# Mutating a nanobody against a DUF427 protein

The target, a DUF427 domain-containing protein from Actinomycetes: MAQGHTITIEKSERHVRVVRDGQVLAETDRALVLRETGCPPRYYLPAEDVRLELLTPSDTHTVCPFKGTASYWSLPGAPDLAWAYPDPKPEVAEIKDHLCFYEADVS

The starting nanobody: EVQLVESGGGLVQPGGSLTLSCAASGFTFSDNFMAWYRQAPGKKRELVAFINIVDGTVYMDSVKGRFTISRDNAKNSVYLQMNSLRAEDTAVYYCAAFGPNDRYSSWGQGTLVTVSS

The two are predicted to dock like this:
Amino acid sequence: MAQGHTITIEKSERHVRVVRDGQVLAETDRALVLRETGCPPRYYLPAEDVRLELLTPSDTHTVCPFKGTASYWSLPGAPDLAWAYPDPKPEVAEIKDHLCFYEADVS
Amino acid sequence: EVQLVESGGGLVQPGGSLTLSCAASGFTFSDNFMAWYRQAPGKKRELVAFINIVDGTVYMDSVKGRFTISRDNAKNSVYLQMNSLRAEDTAVYYCAAFGPNDRYSSWGQGTLVTVSS
Repeated sequence: MAQGHTITIEKSERHVRVVRDGQVLAETDRALVLRETGCPPRYYLPAEDVRLELLTPSDTHTVCPFKGTASYWSLPGAPDLAWAYPDPKPEVAEIKDHLCFYEADVS
Repeated sequence: EVQLVESGGGLVQPGGSLTLSCAASGFTFSDNFMAWYRQAPGKKRELVAFINIVDGTVYMDSVKGRFTISRDNAKNSVYLQMNSLRAEDTAVYYCAAFGPNDRYSSWGQGTLVTVSS
């Protein structure tokens, strides 16, 4: 496997809440925490706990060699603030049907 | 504007060597993971070598021991040293950059490597 680059995914029971301009966009106790070499920890929230109707799908797509192709969502003043991997690579399959936000409150 | 410009491709005999270079601009180079991909005719683009921001590396199995990725943050450049080249290494090689937060990826236009007698 990779030497010097690692990805781990663990279930988190910590409360994760995403608020922007007074609006709660997502809130869950069932996030996954993804840890990757050189990256801050990222909390992936179950899609069912995200208010997708408040977000605008983006034309932005990015490729991670280890996770797959990411799709993005935006708000006015916050382009591409959230992303997901709809077809994640097998090694990170657990993040399927989860969204990650650039900023989130974790307690 | 993000730009990735590959150079160093060409025709080489089996067993030969080439060094590919990729000059980057338009983003904070030292904050990005860098990689080389390749695509042979009729095949999917595949990861060849990857380097993260602390110089950790990943190689595809068939190039381990023959190819070396490196980066020079002062020159905003990433390199691929290719030794002991084989016919199956023939492909267009692409430089790629990836943000550590999964927000961005960028691709160069590619440089052709042909390994042939």

Numbering runs sequentially along each chain, not by an antibody scheme. Nothing was measured in a lab: every structure and every outcome here was computed.

At the start, the nanobody's CDR2 lay against target loops carrying H5, G38, P65 and F66. Its CDR3 reached target strand residues T62 and V63, and a patch where the target's charged E36, R42 and K67 mixed with aromatics such as Y72 and W83. Each variant was made from the best design so far, called the parent, and compared with it.

## CDR3 and the target's strands

It would seem that S to R at position 105 left predicted affinity lower. The serine had packed against target T62 and V63 and hydrogen-bonded to the V63 backbone. Arginine kept only the V63 packing, and binder N101 lost its hydrogen bond to target R42. A long side chain may fit poorly beside this strand.

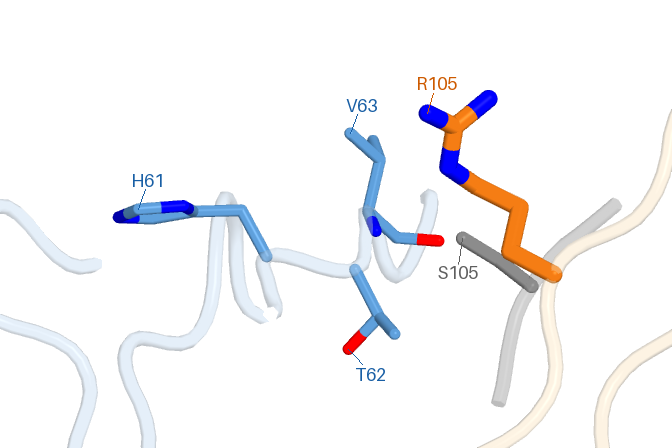
S to R at position 105 beside target H61, T62 and V63, with the old side chain gray, the new one orange and target residues blue. In every panel, a dashed line is a polar contact in that particular model; a bond that most other predictions lack is treated as absent in the text.

As a result of D to Y at position 102, predicted affinity increased greatly. The aspartate had formed a salt bridge with target K67 and several hydrogen bonds, but sat near the like-charged target E36. Tyrosine instead hydrogen-bonded to E36, rested against target E36, C64 and P65, and bonded through its backbone to target T62. An uncharged ring probably suited this mixed surface better than a small acid. This variant became the parent.

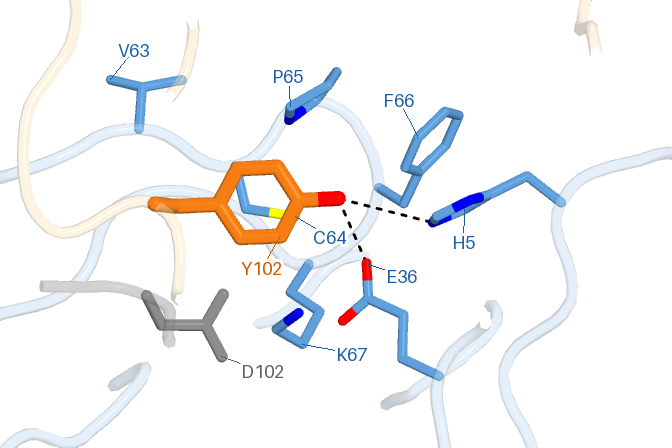
D to Y at position 102, near target E36, C64, P65 and K67.

## Across the three CDRs

The variant with I to T at position 53, V to I at position 58 and Y to D at position 102 fell far short of the parent in predicted binding. In CDR2, threonine only grazed target G38, where isoleucine had packed, while I58 added target H5 to its contact with target F66. Aspartate regained the salt bridge to target K67 but gave up the ring's packing. That reversal is the likeliest cause, given the previous result.

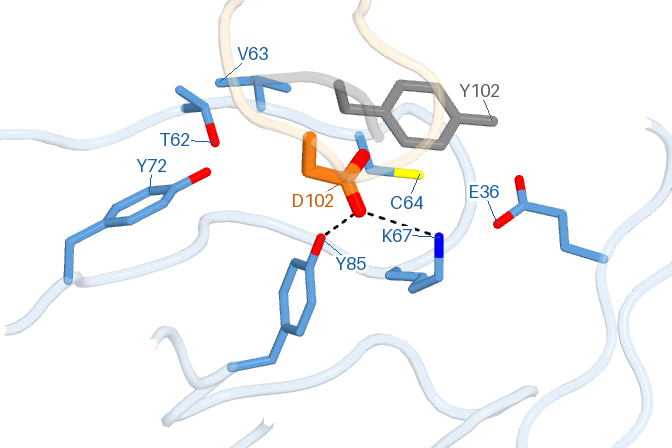
Y to D at position 102, near target E36, C64, K67 and Y72.

Together, N to F at position 32, G to D at position 99 and P to V at position 100 seemed to leave predicted affinity about where it was. Positions 32 in CDR1 and 99 in CDR3 had no lasting contact with the target before or after, and the valine merely brushed target G38 and C39. The mutations were not kept.

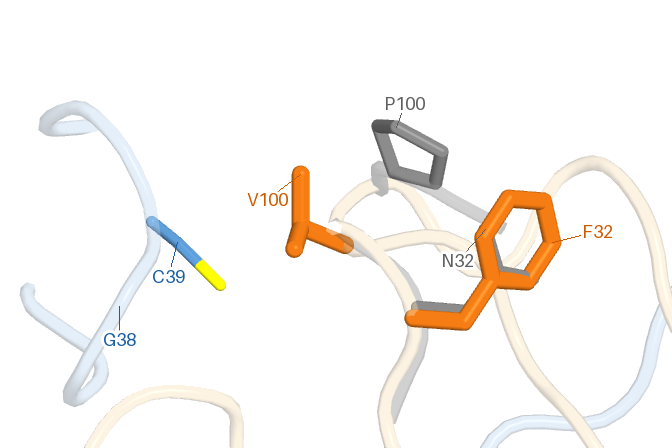
P to V at position 100 and N to F at position 32, with target G38 and C39.

With F to Y at position 33, F to M at position 50 and Y to R at position 102, predicted affinity decreased sharply. In the parent, F33 had covered target H5, G38 and C39, and F50 had covered target H5, P65 and F66. The variant could not be placed reliably on the target, so its contacts are unknown and no single mutation can be blamed.

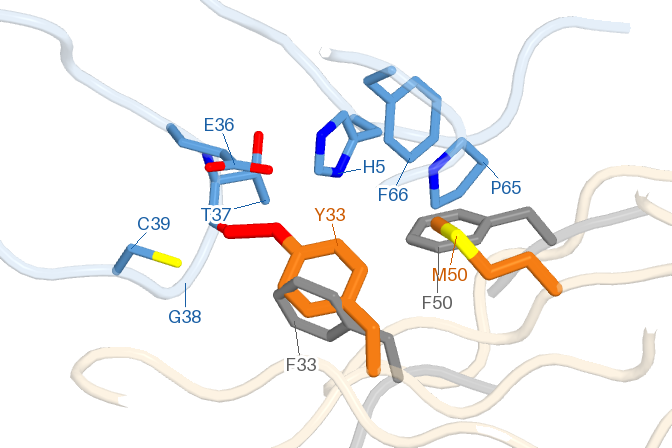
F to Y at position 33 and F to M at position 50, near target H5, C39, P65 and F66.

A variant combining N to Y at position 32, I to T at position 53 and Y to D at position 102 underperformed the parent in modelled binding. Position 32 still found no steady partner, and threonine again loosened the contact with target G38. Aspartate paired with target K67 but lay close to target E36, so repulsion may have offset the salt bridge.

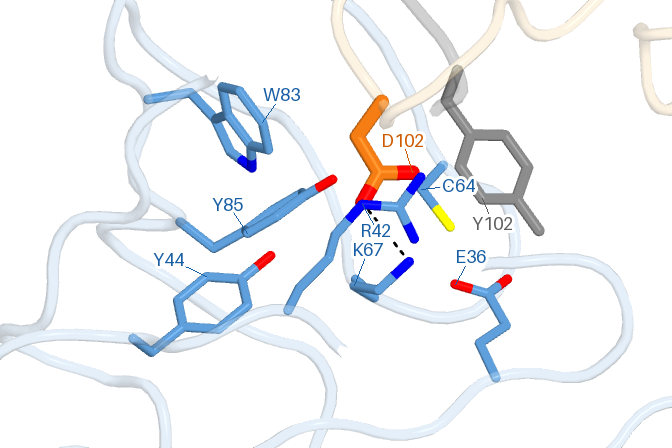
Y to D at position 102, near target E36, R42, K67 and W83.

It appeared that F to Q at position 33, P to V at position 100 and S to D at position 105 left predicted affinity higher. The nanobody shifted on the target, and glutamine only skimmed the area where F33 had packed. V100 now pressed against target C39, and the backbones of V100 and N101 hydrogen-bonded to target R42. Position 105, which had no steady contact in the parent, regained target T62 and V63, including the bond to the V63 backbone.

Binder Y102 meanwhile left target E36 and settled against the target's own Y102. Better anchoring along CDR3 may explain the gain, though the credit cannot be divided. All three mutations joined Y102 in the new parent.

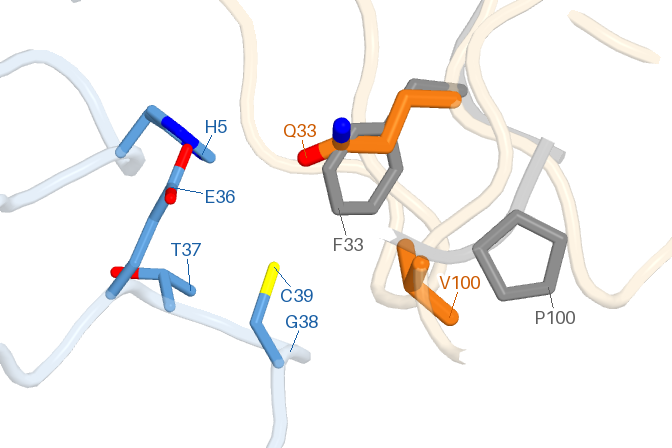
F to Q at position 33 and P to V at position 100, near target H5 and E36 through C39.

## CDR2, its neighbors and the target's loops

As a result of F to V at position 50, predicted affinity dropped steeply. The phenylalanine had spanned target H5, P65 and F66, and the variant had no dependable placement. Valine is also hydrophobic, but is probably too short to bridge those two target loops.

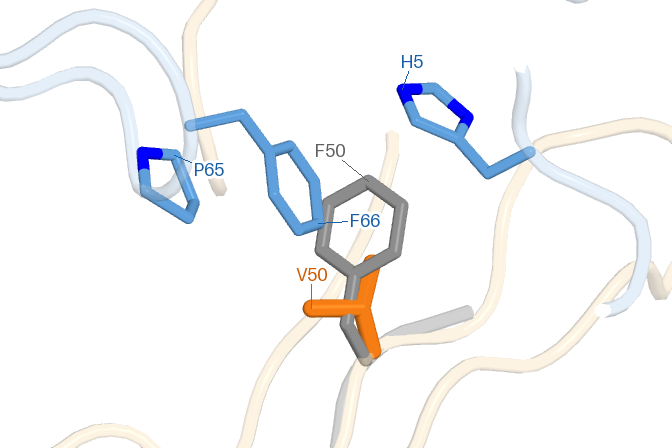
F to V at position 50, laid onto the parent's pose beside target H5, P65 and F66.

The variant with I to P at position 53 trailed the parent badly in predicted binding. Isoleucine had lain against target G38, where the lack of a side chain lets a partner approach the backbone. No trustworthy complex emerged with proline, which may have removed that packing or distorted CDR2.

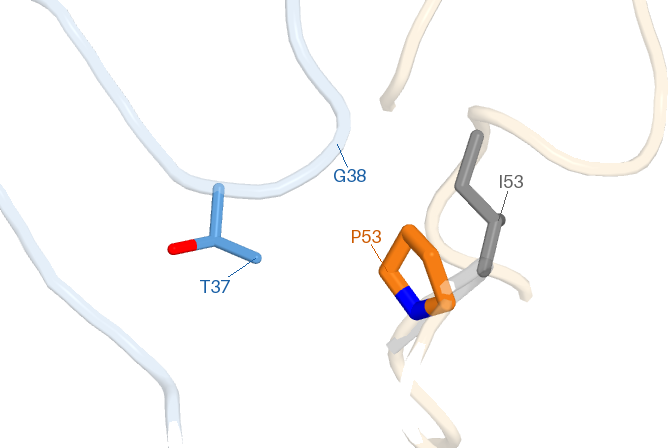
I to P at position 53, beside target T37 and G38.

Combining Q to F at position 33, F to Q at position 50 and F to L at position 98 seemed to leave predicted affinity far lower. This removed both binder rings that had met target P65, F50 and F98, and the binding geometry became uncertain. Restoring the original F33 was evidently not enough to compensate.

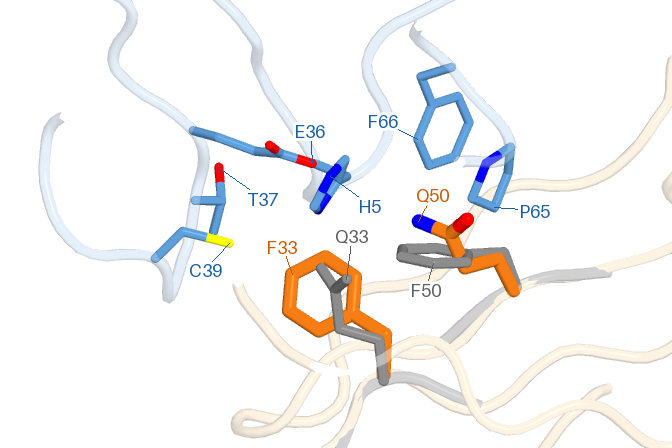
F to Q at position 50 and Q to F at position 33, laid onto the parent's pose near target H5, C39, P65 and F66.

After G to T at position 56, predicted affinity decreased greatly. Glycine had lightly touched target Q3 and G4, whereas threonine packed against target G4 and H5. However, binder N52 lost its hydrogen bond to the G4 backbone, and binder V100 and R103 lost backbone bonds to target R42 and Y72, respectively. The added bulk may have nudged the whole interface out of alignment.

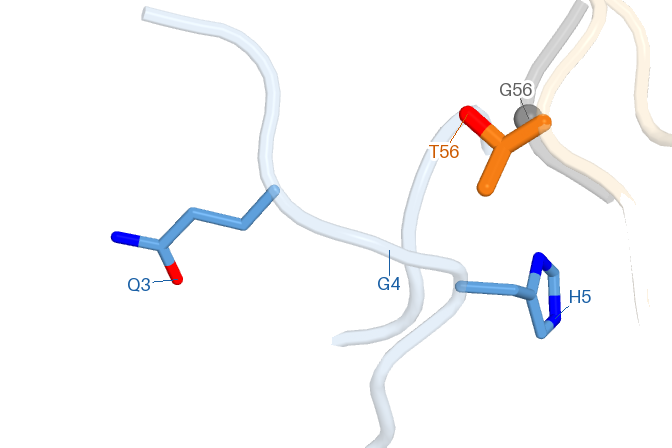
G to T at position 56, beside target Q3, G4 and H5.

## The CDR3 and CDR2 sides of the site

The variant with R to W at position 103 underperformed the parent in predicted binding. Arginine, despite lying near the positive target K67, had packed against target W83 and Y102 and hydrogen-bonded to target Y85. Tryptophan leaned on K67 and W83 and kept a backbone bond to target Y102, but lost the Y85 bond and a backbone bond to target Y72. A flexible chain with a polar tip seemed to fit better than a rigid ring.

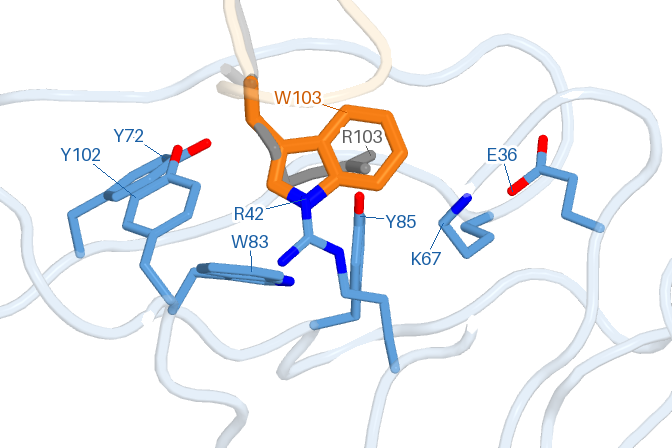
R to W at position 103, among target K67, Y72, W83, Y85 and Y102.

It would seem that T to G at position 57 left modelled affinity much lower. Threonine had shared a backbone-to-backbone hydrogen bond with target Q3. Glycine could in principle make the same bond, yet the variant found no clear position on the target. Extra flexibility in CDR2 is a possible reason.

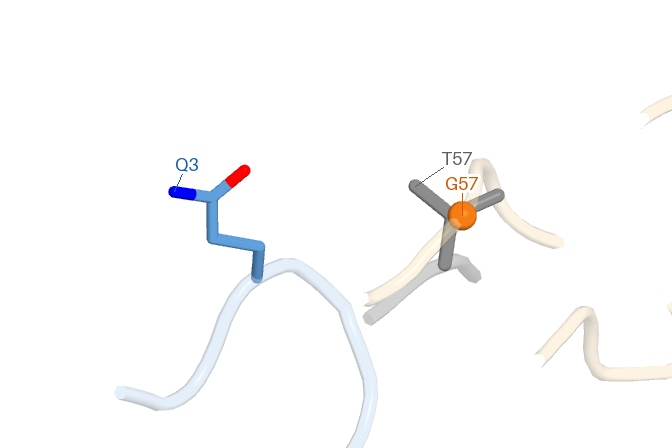
T to G at position 57, laid onto the parent's pose beside target Q3.

As a result of V to L at position 54, V to M at position 58 and R to L at position 103, predicted affinity fell sharply. The valines had grazed target T37 and packed against target F66, respectively, and leucine cannot reproduce arginine's hydrogen bond to target Y85. The complex was too uncertain to show which change mattered.

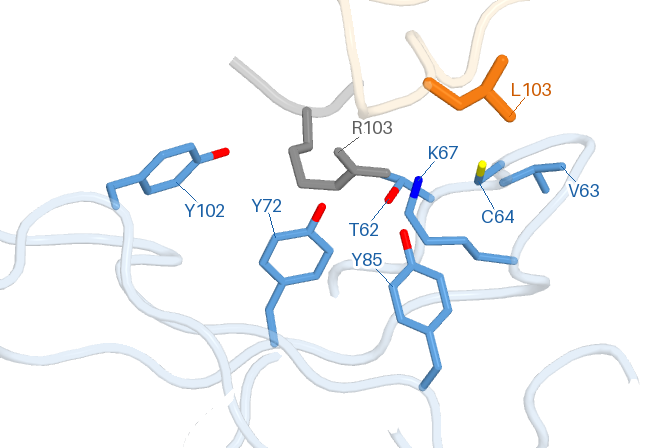
R to L at position 103, laid onto the parent's pose near target K67, Y72, Y85 and Y102.

The variant with F to I at position 98 lagged far behind the parent in predicted binding. This CDR3 ring had rested on target V63 and P65, and no reliable arrangement was found without it. A smaller, branched side chain probably could not cover the same hydrophobic patch.

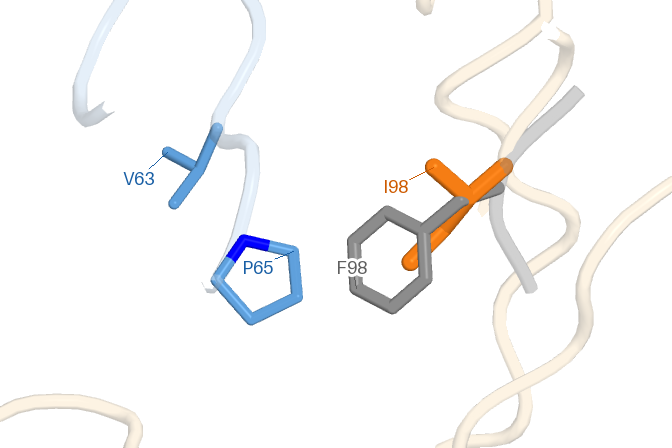
F to I at position 98, beside target V63 and P65.

Together, Q to F at position 33, N to D at position 101 and Y to D at position 102 appeared to leave predicted affinity lower. F33 packed against target H5 and C39, and the aspartates formed salt bridges with target R42 and K67. But D102 again sat near target E36, and binder V100 and R103 lost backbone bonds to target R42 and Y72. The new charge pairs apparently did not repay those costs and the loss of the tyrosine.

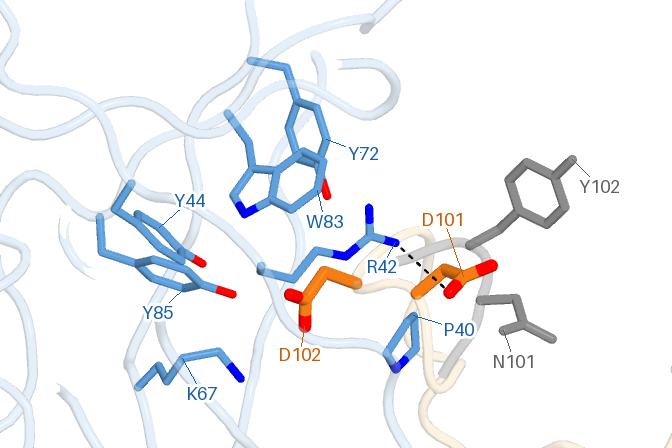
Y to D at position 102 and N to D at position 101, with the parent laid onto the new pose near target R42, K67 and W83.

Following V to T at position 54, predicted affinity decreased greatly. Valine had made only glancing contact with target T37, yet with a polar side chain of similar size the nanobody could not be positioned with confidence. The contacts do not explain so large an effect.

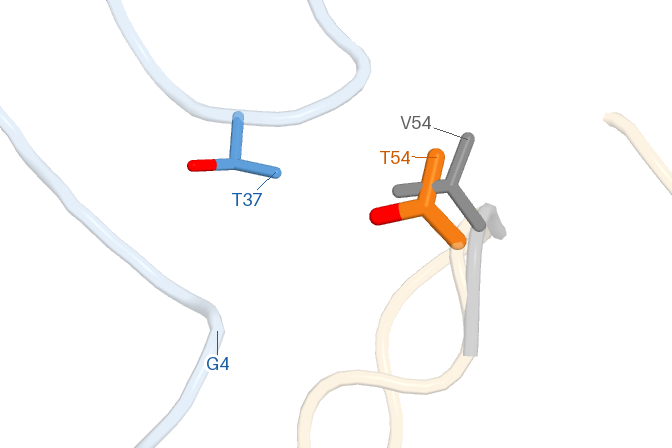
V to T at position 54, near target G4 and T37.

The variant with I to Q at position 53, V to L at position 54 and R to V at position 103 underperformed the parent by a wide margin in predicted binding. Its placement was unresolved. Losing isoleucine's packing at target G38 or arginine's reach to target W83 and Y85 could have contributed, as could the change at position 54.

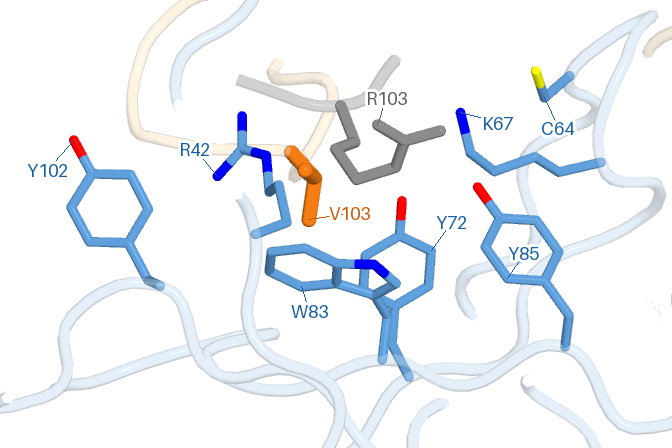
R to V at position 103, among target K67, Y72, W83, Y85 and Y102.

It would seem that V to I at position 58 left predicted affinity far lower. Valine had sat against target F66, and the variant gave no convincing complex. One extra carbon may have crowded this spot, although isoleucine did fit there in an earlier, also much poorer, combination, so the cause remains unclear.

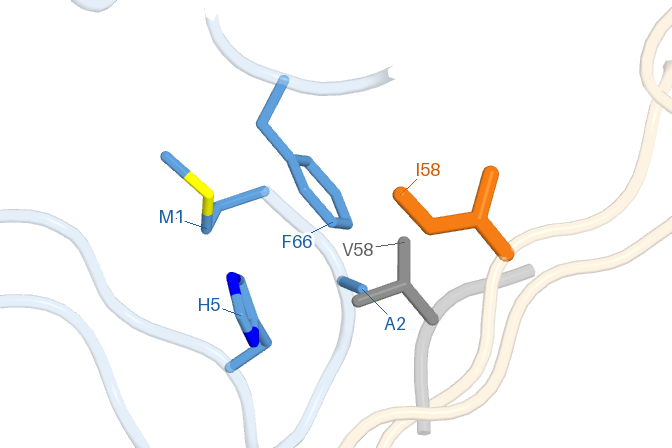
V to I at position 58, near target M1, A2, H5 and F66.

## The whole interface

The best design overall: EVQLVESGGGLVQPGGSLTLSCAASGFTFSDNQMAWYRQAPGKKRELVAFINIVDGTVYMDSVKGRFTISRDNAKNSVYLQMNSLRAEDTAVYYCAAFGVNYRYDSWGQGTLVTVSS

It carried F to Q at position 33, P to V at position 100, D to Y at position 102 and S to D at position 105. Its predicted binding was far better than the starting nanobody's, and its interface was modelled with confidence.

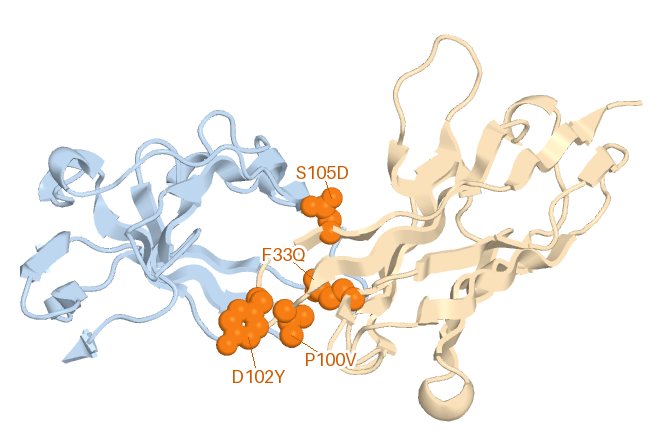
The final complex, with the target pale blue, the binder pale orange and side chains that differ from the start as orange spheres.

In the binder's CDR3, the predictions favor tyrosine over aspartate at position 102, the only gain traced to a single mutation. They also favor phenylalanine at 98 against target V63 and P65, and arginine at 103 among the target's aromatics. Valine at 100 and a short polar residue at 105 were favored as a set with glutamine at 33 in CDR1.

In CDR2, the predictions favor what was already there: an aromatic F50 across target H5, P65 and F66, aliphatic I53, V54 and V58, a tiny G56, and T57 pairing with the target's backbone. Binder N52 supplied hydrogen bonds but was never mutated. The predictions argue against shrinking the rings at 50 and 98, adding bulk at 56 or 58, placing arginine at 105, or trading the tyrosine at 102 for a salt bridge.